Student: Which surface of the target does this antibody Fv cover?

Tutor: The target is an ASCH domain-containing protein. The Fv lies across an exposed strand and the neighboring helices and loops, where acidic side chains mix with hydrophobic ones. All structures here are computed, and every statement about binding is a prediction from a modeled interface, not a measurement.

Student: The target sequence is: MTPQEMWNIYKQINPSIGDEIDAWAFGVEADLLADLVLRGEKTATASAYDLYTVEDEPLPQEGTFDVILDSQNQAVCIVEITKVSVQPFHQVSVDHAFKEGEGDKSLAYWRQVHEEFFTEWLEEAGLTFTPDSKVVLEEFRKVYPL

The starting Fv is: VH: DVQLQESGPSLVKPSQTLSLTCSVTGDKKKVYKYSWIRKFPGNRLEYMGYVNIQIKIHYNPSLKSRISITRDTSKNQYYLDLNSVTTEDTATYYCANSKNDYWGQGTLVTVSA VL: DIVLTQSPATLSVTPGNSVSLSCRASQSISKNLHWYQQKSHESPRLLIKAASELMSGIPSRFSGSGSGTDFTLSINSVETEDFGMYFCQQNQSSIKTFGGGTKLEIK

In silico complex, binder last:
Amino acid sequence: MTPQEMWNIYKQINPSIGDEIDAWAFGVEADLLADLVLRGEKTATASAYDLYTVEDEPLPQEGTFDVILDSQNQAVCIVEITKVSVQPFHQVSVDHAFKEGEGDKSLAYWRQVHEEFFTEWLEEAGLTFTPDSKVVLEEFRKVYPL
Amino acid sequence: DVQLQESGPSLVKPSQTLSLTCSVTGDKKKVYKYSWIRKFPGNRLEYMGYVNIQIKIHYNPSLKSRISITRDTSKNQYYLDLNSVTTEDTATYYCANSKNDYWGQGTLVTVSA
Amino acid sequence: DIVLTQSPATLSVTPGNSVSLSCRASQSISKNLHWYQQKSHESPRLLIKAASELMSGIPSRFSGSGSGTDFTLSINSVETEDFGMYFCQQNQSSIKTFGGGTKLEIK
Repeated sequence: MTPQEMWNIYKQINPSIGDEIDAWAFGVEADLLADLVLRGEKTATASAYDLYTVEDEPLPQEGTFDVILDSQNQAVCIVEITKVSVQPFHQVSVDHAFKEGEGDKSLAYWRQVHEEFFTEWLEEAGLTFTPDSKVVLEEFRKVYPL
Repeated sequence: DVQLQESGPSLVKPSQTLSLTCSVTGDKKKVYKYSWIRKFPGNRLEYMGYVNIQIKIHYNPSLKSRISITRDTSKNQYYLDLNSVTTEDTATYYCANSKNDYWGQGTLVTVSA
Repeated sequence: DIVLTQSPATLSVTPGNSVSLSCRASQSISKNLHWYQQKSHESPRLLIKAASELMSGIPSRFSGSGSGTDFTLSINSVETEDFGMYFCQQNQSSIKTFGGGTKLEIK
């Protein structure tokens, strides 16, 4: 199913979502993470705040809808962004780590994995990752399929 | 100082996959939102999609599921795959950094039987 | 999709004269508009970002103005190296769109 096909189906249920489609895949483990979202085990994600400025990207916004893709660019589901916050990495909560749905869902696992990714990605941009580095936390819910 | 170079076939048959590579040199910071843009005969430009440092991939929905953009950070290379091409995909294909003062020279791809 | 409409499609000018190129957006894009120049057999070159910010190395005879839906690229005293295509591009959405272009040609 293409993103356009899935969007059109969901628009019949929620006519307010408009015609602009934002479709994307997780950059790592795209099939695994998309499946976790589809099953309701993953309801949050995190990104590095400083990279939005480096890449000239707007921050995610609450109330927007995204099509989640698999590794073959097929639409898996549609999510609504329900909460966006920015805070230091060391302040990320046990509750957020659980909502990310990855591994054993523990904060320790979440910190180990994301410290590695954010260190690598910030270094590629000429920046240094520390526990004080800001992260963008998104919460979302799957709205389609129902 | 940053240089981008597109490479790949200049001729592709209908229904095949078009595969292009963008090689980036001179980018010491590896500042890393690279985009694919194409220019059709008749001078219409189309933004195809991009991949960023956080490995979020954004595609133009008009290309439907035909497009795939990937990267290899160890080689500093970016890849475009466009599946099931038709003669309407004949264009000059460019890679560019997204803040955009650096563009590749472009590569003309003709889709013809 | 945010549609960008450029006018005129073709503009013929004698070197030394001044011109203005229009770009109109189908909805407000604030100042999120870029201008590109593309000469024959060359890649596009960014002239102006964010409606009015002139890029380093671009001659001061180029300027940009506007916000919301109406934007203008101005070239004061056109030189022979200025002939070619000019495109506007919106940077409001994740997937950017281009205008149809204006061809600047010698009169």

How are the residues named?

Tutor: Numbering runs sequentially along each chain, without an antibody numbering scheme. Binder residues are marked heavy or light, and the rest belong to the target. Each variant is compared with the incumbent, the best design so far.

Student: What does heavy N52R do in CDR-H2?

Tutor: It is predicted to bind worse, so the starting design stays. The asparagine rests against target E55, while the arginine variant cannot be placed reliably on the target. A positive charge near glutamate sounds attractive, but the longer side chain may not fit here.

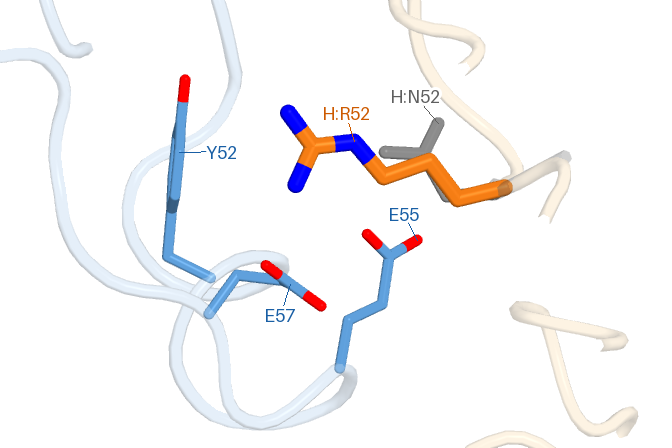
Heavy N52R, with the old side chain in gray, the new one in orange, and target Y52, E55 and E57 in blue. The close-ups each come from a single predicted structure, whose polar contacts are dashed; a bond that most other predictions lack is treated as absent in the text.

Student: And heavy K99R, in CDR-H3?

Tutor: Predicted binding is about the same, and lysine stays. It hydrogen bonds to the backbone of target T53 and V54 and lies against D56, whereas arginine only grazes V54. Contacts elsewhere with target E55, W24 and E20 also disappear. The contacts don't explain why these losses cost so little.

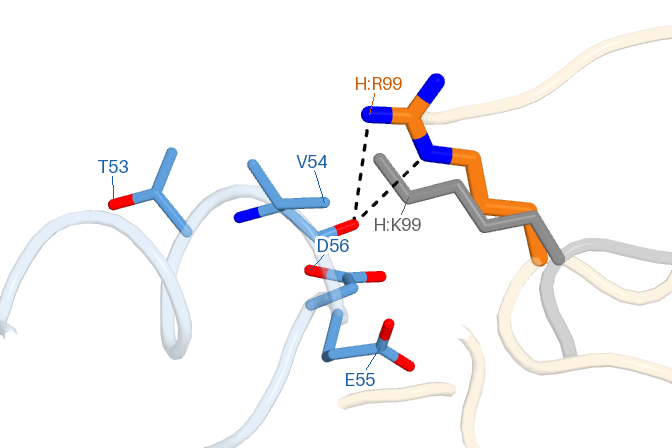
Heavy K99R beside target T53, V54, E55 and D56.

Student: How does heavy H58N fare in CDR-H2?

Tutor: This variant is predicted to bind worse and is dropped. Histidine hydrogen bonds to target D22 and leans on W24, both in the strand. Asparagine yields no dependable model of the complex. It can form hydrogen bonds too, so the ring's shape or reach may be what is missing.

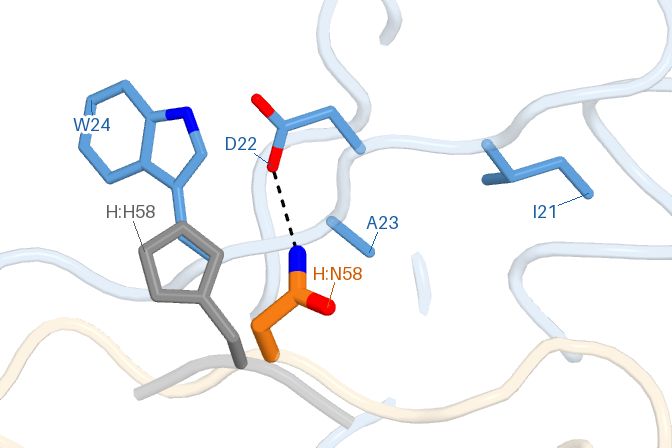
Heavy H58N with target I21, D22, A23 and W24.

Student: What about light S94R, in CDR-L3?

Tutor: It is predicted to bind better and becomes the incumbent. Serine hardly reaches target D22, but arginine forms a salt bridge with it and also lies against P58. Its length and positive charge probably let it engage a carboxylate that serine leaves largely unused.

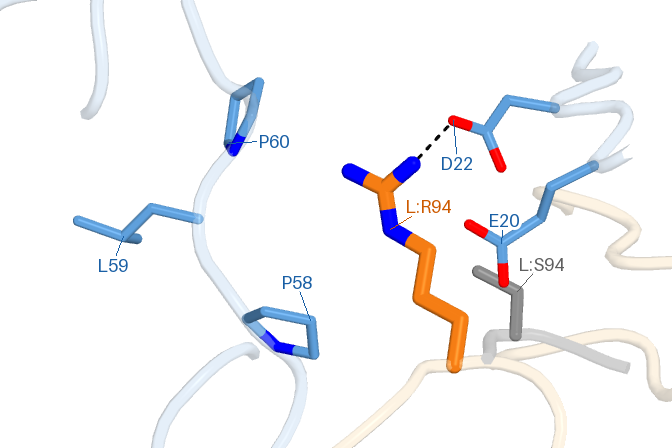
Light S94R among target E20, D22, P58, L59 and P60.

Student: With that arginine in place, what follows from heavy Q54D in CDR-H2?

Tutor: The variant is predicted to bind worse, so glutamine remains. In the incumbent it hydrogen bonds to the target A48 backbone and to Y52, and nestles against L51 and Y52. The aspartate variant has no trustworthy placement. Aspartate is shorter, lacks the amide's hydrogen bond donor and brings negative charge to an acidic target, any of which could hurt.

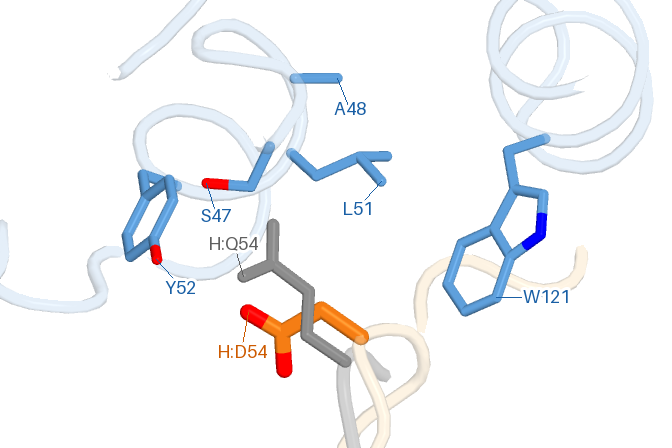
Heavy Q54D near target S47, A48, L51, Y52 and W121.

Student: And heavy Q54Y at the same position?

Tutor: That too is predicted to bind worse and is set aside. Glutamine's contacts around target A48 give way to an uncertain arrangement. Tyrosine is neutral, so charge alone cannot explain both results. I infer that the site suits glutamine's size and flexible amide.

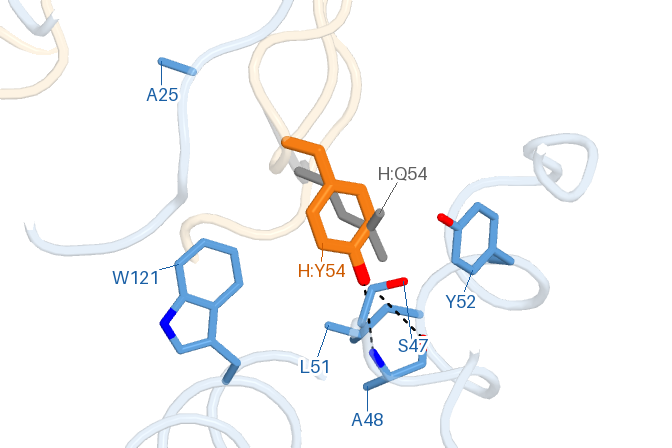
Heavy Q54Y near target A25, S47, A48, L51, Y52 and W121.

Student: What happens with heavy K33G, in CDR-H1?

Tutor: It is predicted to bind better and joins light S94R in the incumbent. Lysine has a salt bridge with target E57 and rests on E55, while glycine merely brushes E55. However, heavy Y32 now settles against target V54 and A125, and heavy N52 gains a hydrogen bond to target E57. Extra room or backbone freedom may let these neighbors fit well enough to outweigh the lost salt bridge.

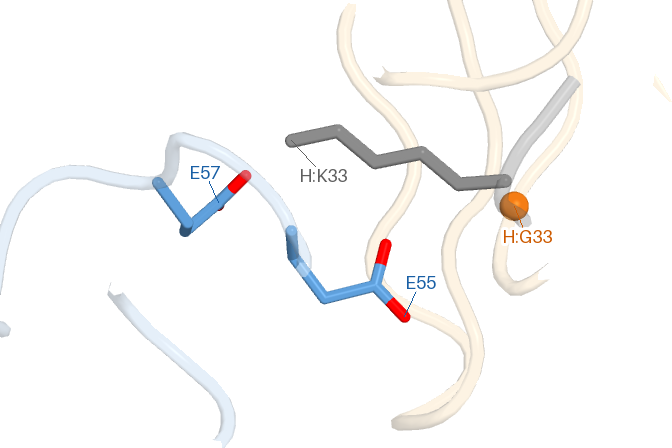
Heavy K33G beside target E55 and E57.

Student: How about heavy I53Y, in CDR-H2?

Tutor: It is predicted to bind about as well, so isoleucine stays. Both residues touch target E55 and make a backbone hydrogen bond to it. Tyrosine adds packing against target L51, E124 and A125 and a backbone hydrogen bond with W121. Those additions bring no clear gain, for reasons the contacts don't reveal.

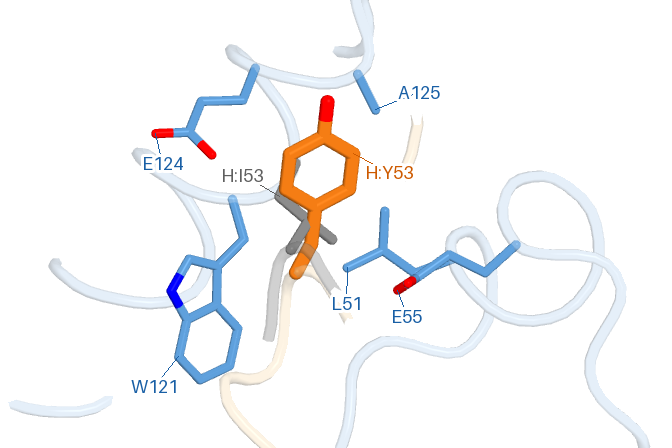
Heavy I53Y with target L51, E55, W121, E124 and A125, the old binder overlaid on the new pose.

Student: What does heavy I57W do in that loop?

Tutor: The prediction is that it binds worse, and the incumbent stands. Isoleucine pairs its backbone with that of target A23. Tryptophan presses against target P3, A23 and L69 but loses that hydrogen bond, and light N91 loses its bond to target D56. The bulky ring may shift the binder enough to disturb both chains.

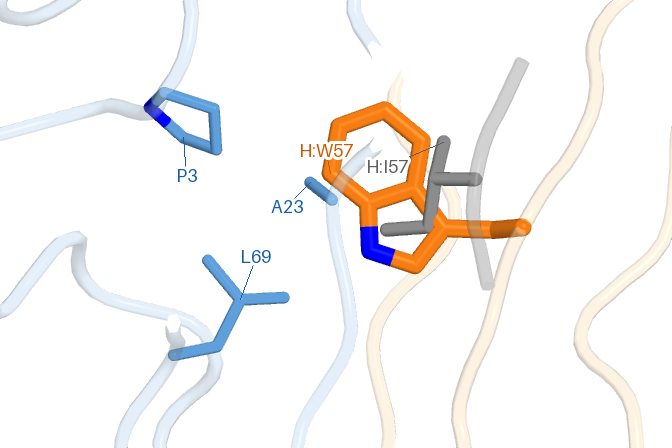
Heavy I57W among target P3, A23 and L69.

Student: And light K96H, in CDR-L3?

Tutor: Predicted binding is essentially unchanged, and the edit is left out. Neither residue holds a lasting contact with the target, which probably explains why the swap matters little.

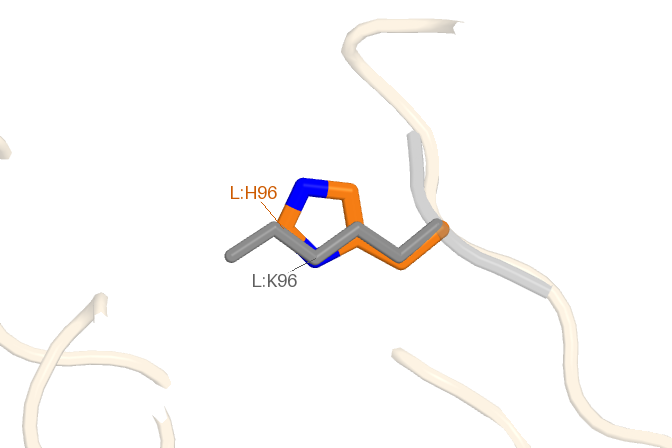
Light K96H, with the old binder overlaid on the new pose and no target residue near enough to draw.

Student: What about its neighbor, light I95T?

Tutor: This variant is predicted to bind much like the incumbent and is not kept. Isoleucine skims target E20, while threonine makes a backbone hydrogen bond to it. Heavy K56 also gains a salt bridge with target E138. These polar contacts may only repay the cost of displacing water.

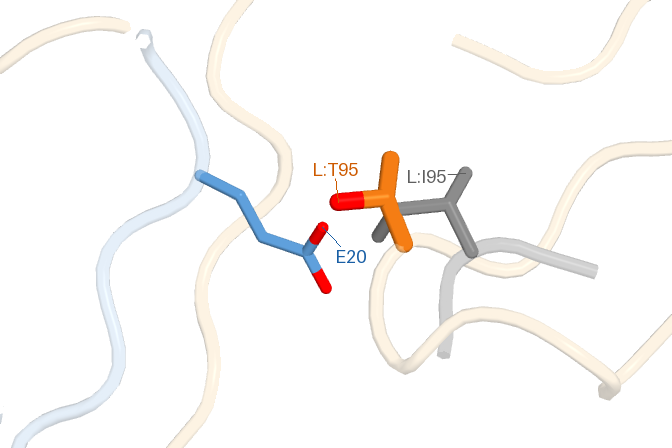
Light I95T beside target E20.

Student: And light I95V?

Tutor: Again, predicted binding is about the same, so isoleucine remains. A glancing contact with target E20 becomes one with I21, and the bridge from heavy K56 to target E138 appears here too. The side chain at this position seems to contribute little.

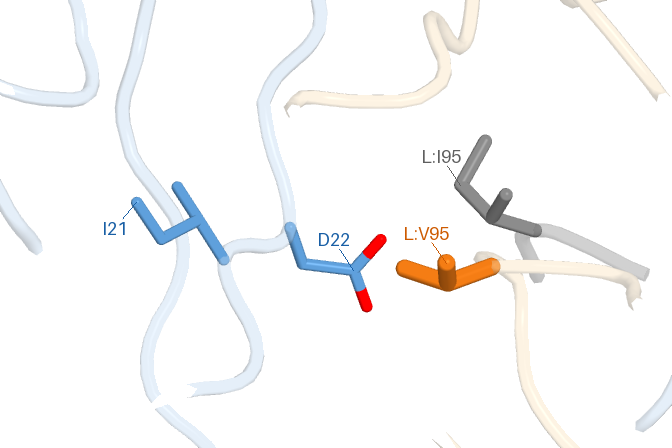
Light I95V near target I21 and D22, the old binder overlaid on the new pose.

Student: What does light S93R do, also in CDR-L3?

Tutor: It is predicted to bind far better and is carried forward. Serine hydrogen bonds to target E20 in the starting design but has no stable contact in the incumbent. Arginine lies along E20 and forms a salt bridge with it, while heavy I53 gains contact with target E124. A long, positive side chain plausibly anchors this loop to the acidic patch more securely.

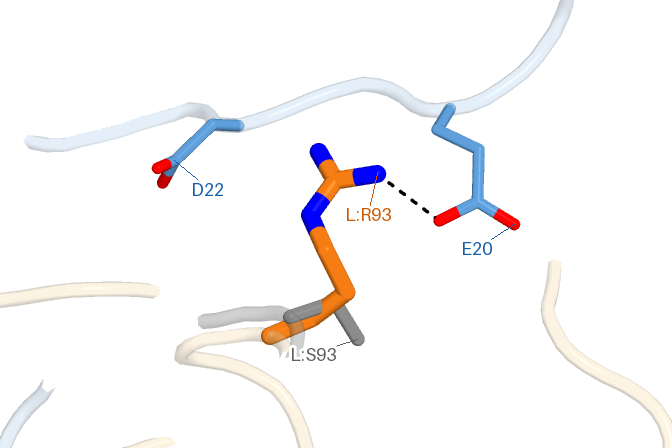
Light S93R with target E20 and D22, the old binder overlaid on the new pose.

Student: On that background, how does heavy H58S fare in CDR-H2?

Tutor: It is predicted to bind worse, so histidine is retained. Serine gives up the hydrogen bond to target D22 and the packing on W24, and scarcely meets A23. Heavy Y59 loses contact with target L69, and light R94 loses its hydrogen bond to the target P58 backbone, although heavy Y32 gains contact with target E55. Together with the asparagine result, this suggests that a small polar group cannot replace the ring.

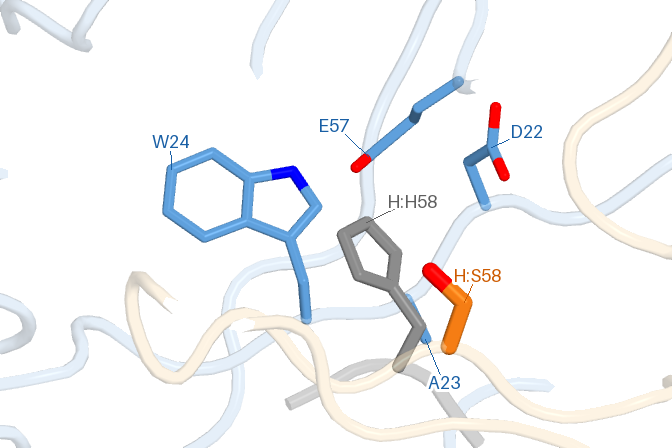
Heavy H58S with target D22, A23, W24 and E57.

Student: And heavy I57T, next door?

Tutor: It is predicted to bind about equally well, leaving the incumbent in place. Isoleucine now pairs its backbone with target A25, and threonine preserves that bond. Heavy I55 loses its backbone bond to target G27, and heavy K99 its contact with target E55, at no evident cost. Given the tryptophan result, this position seems to accept compact, beta-branched residues that maintain the pairing.

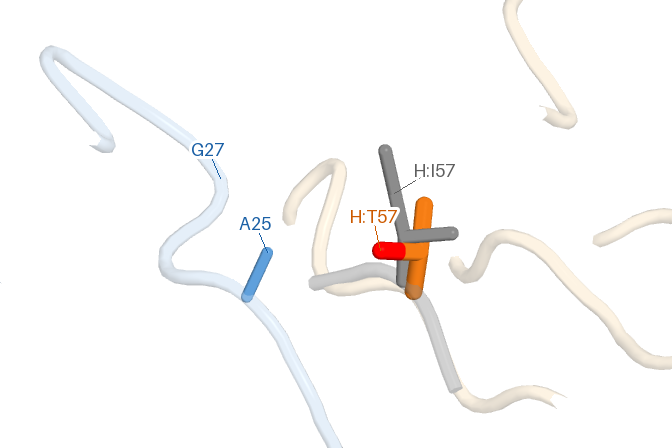
Heavy I57T beside target A25 and G27.

Student: Which design comes out best overall?

Tutor: The one with heavy K33G, light S93R and light S94R. It is predicted to bind far better than the start, and its interface is modeled with confidence.

Its sequence is: VH: DVQLQESGPSLVKPSQTLSLTCSVTGDKKKVYGYSWIRKFPGNRLEYMGYVNIQIKIHYNPSLKSRISITRDTSKNQYYLDLNSVTTEDTATYYCANSKNDYWGQGTLVTVSA VL: DIVLTQSPATLSVTPGNSVSLSCRASQSISKNLHWYQQKSHESPRLLIKAASELMSGIPSRFSGSGSGTDFTLSINSVETEDFGMYFCQQNQRRIKTFGGGTKLEIK

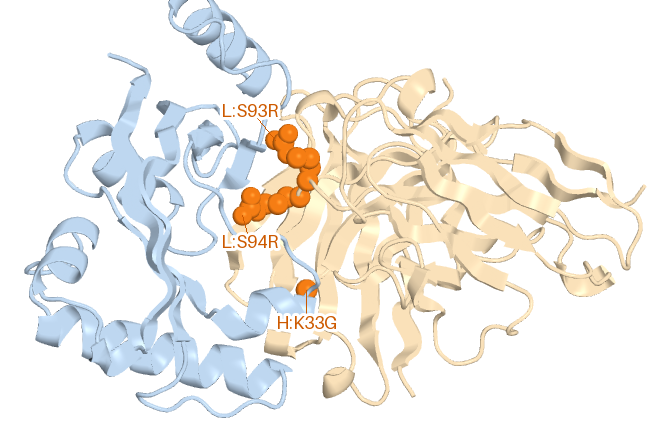
The whole final complex, with the target in pale blue, the binder in pale orange, and side chains that differ from the start as orange spheres.

Student: So what does this target want from a binder?

Tutor: The predictions favor arginines at light 93 and 94, the first reaching target E20 and the second D22 and E57. They also favor CDR-H2 pairing its backbone with target A23, A25 and G27. That loop does best with a histidine ring at heavy 58 against target D22 and W24, a glutamine at heavy 54 beside target A48, and a compact asparagine at heavy 52 near target E57. Heavy 53 accepts isoleucine or tyrosine against the helices, and glycine at heavy 33 appears to help heavy Y32 pack.

They disfavor arginine at heavy 52, aspartate or tyrosine at heavy 54, tryptophan at heavy 57 and small polar residues at heavy 58. Acidic as this surface is, positive charge is predicted to help only where the side chain has both the room and the reach to meet a partner.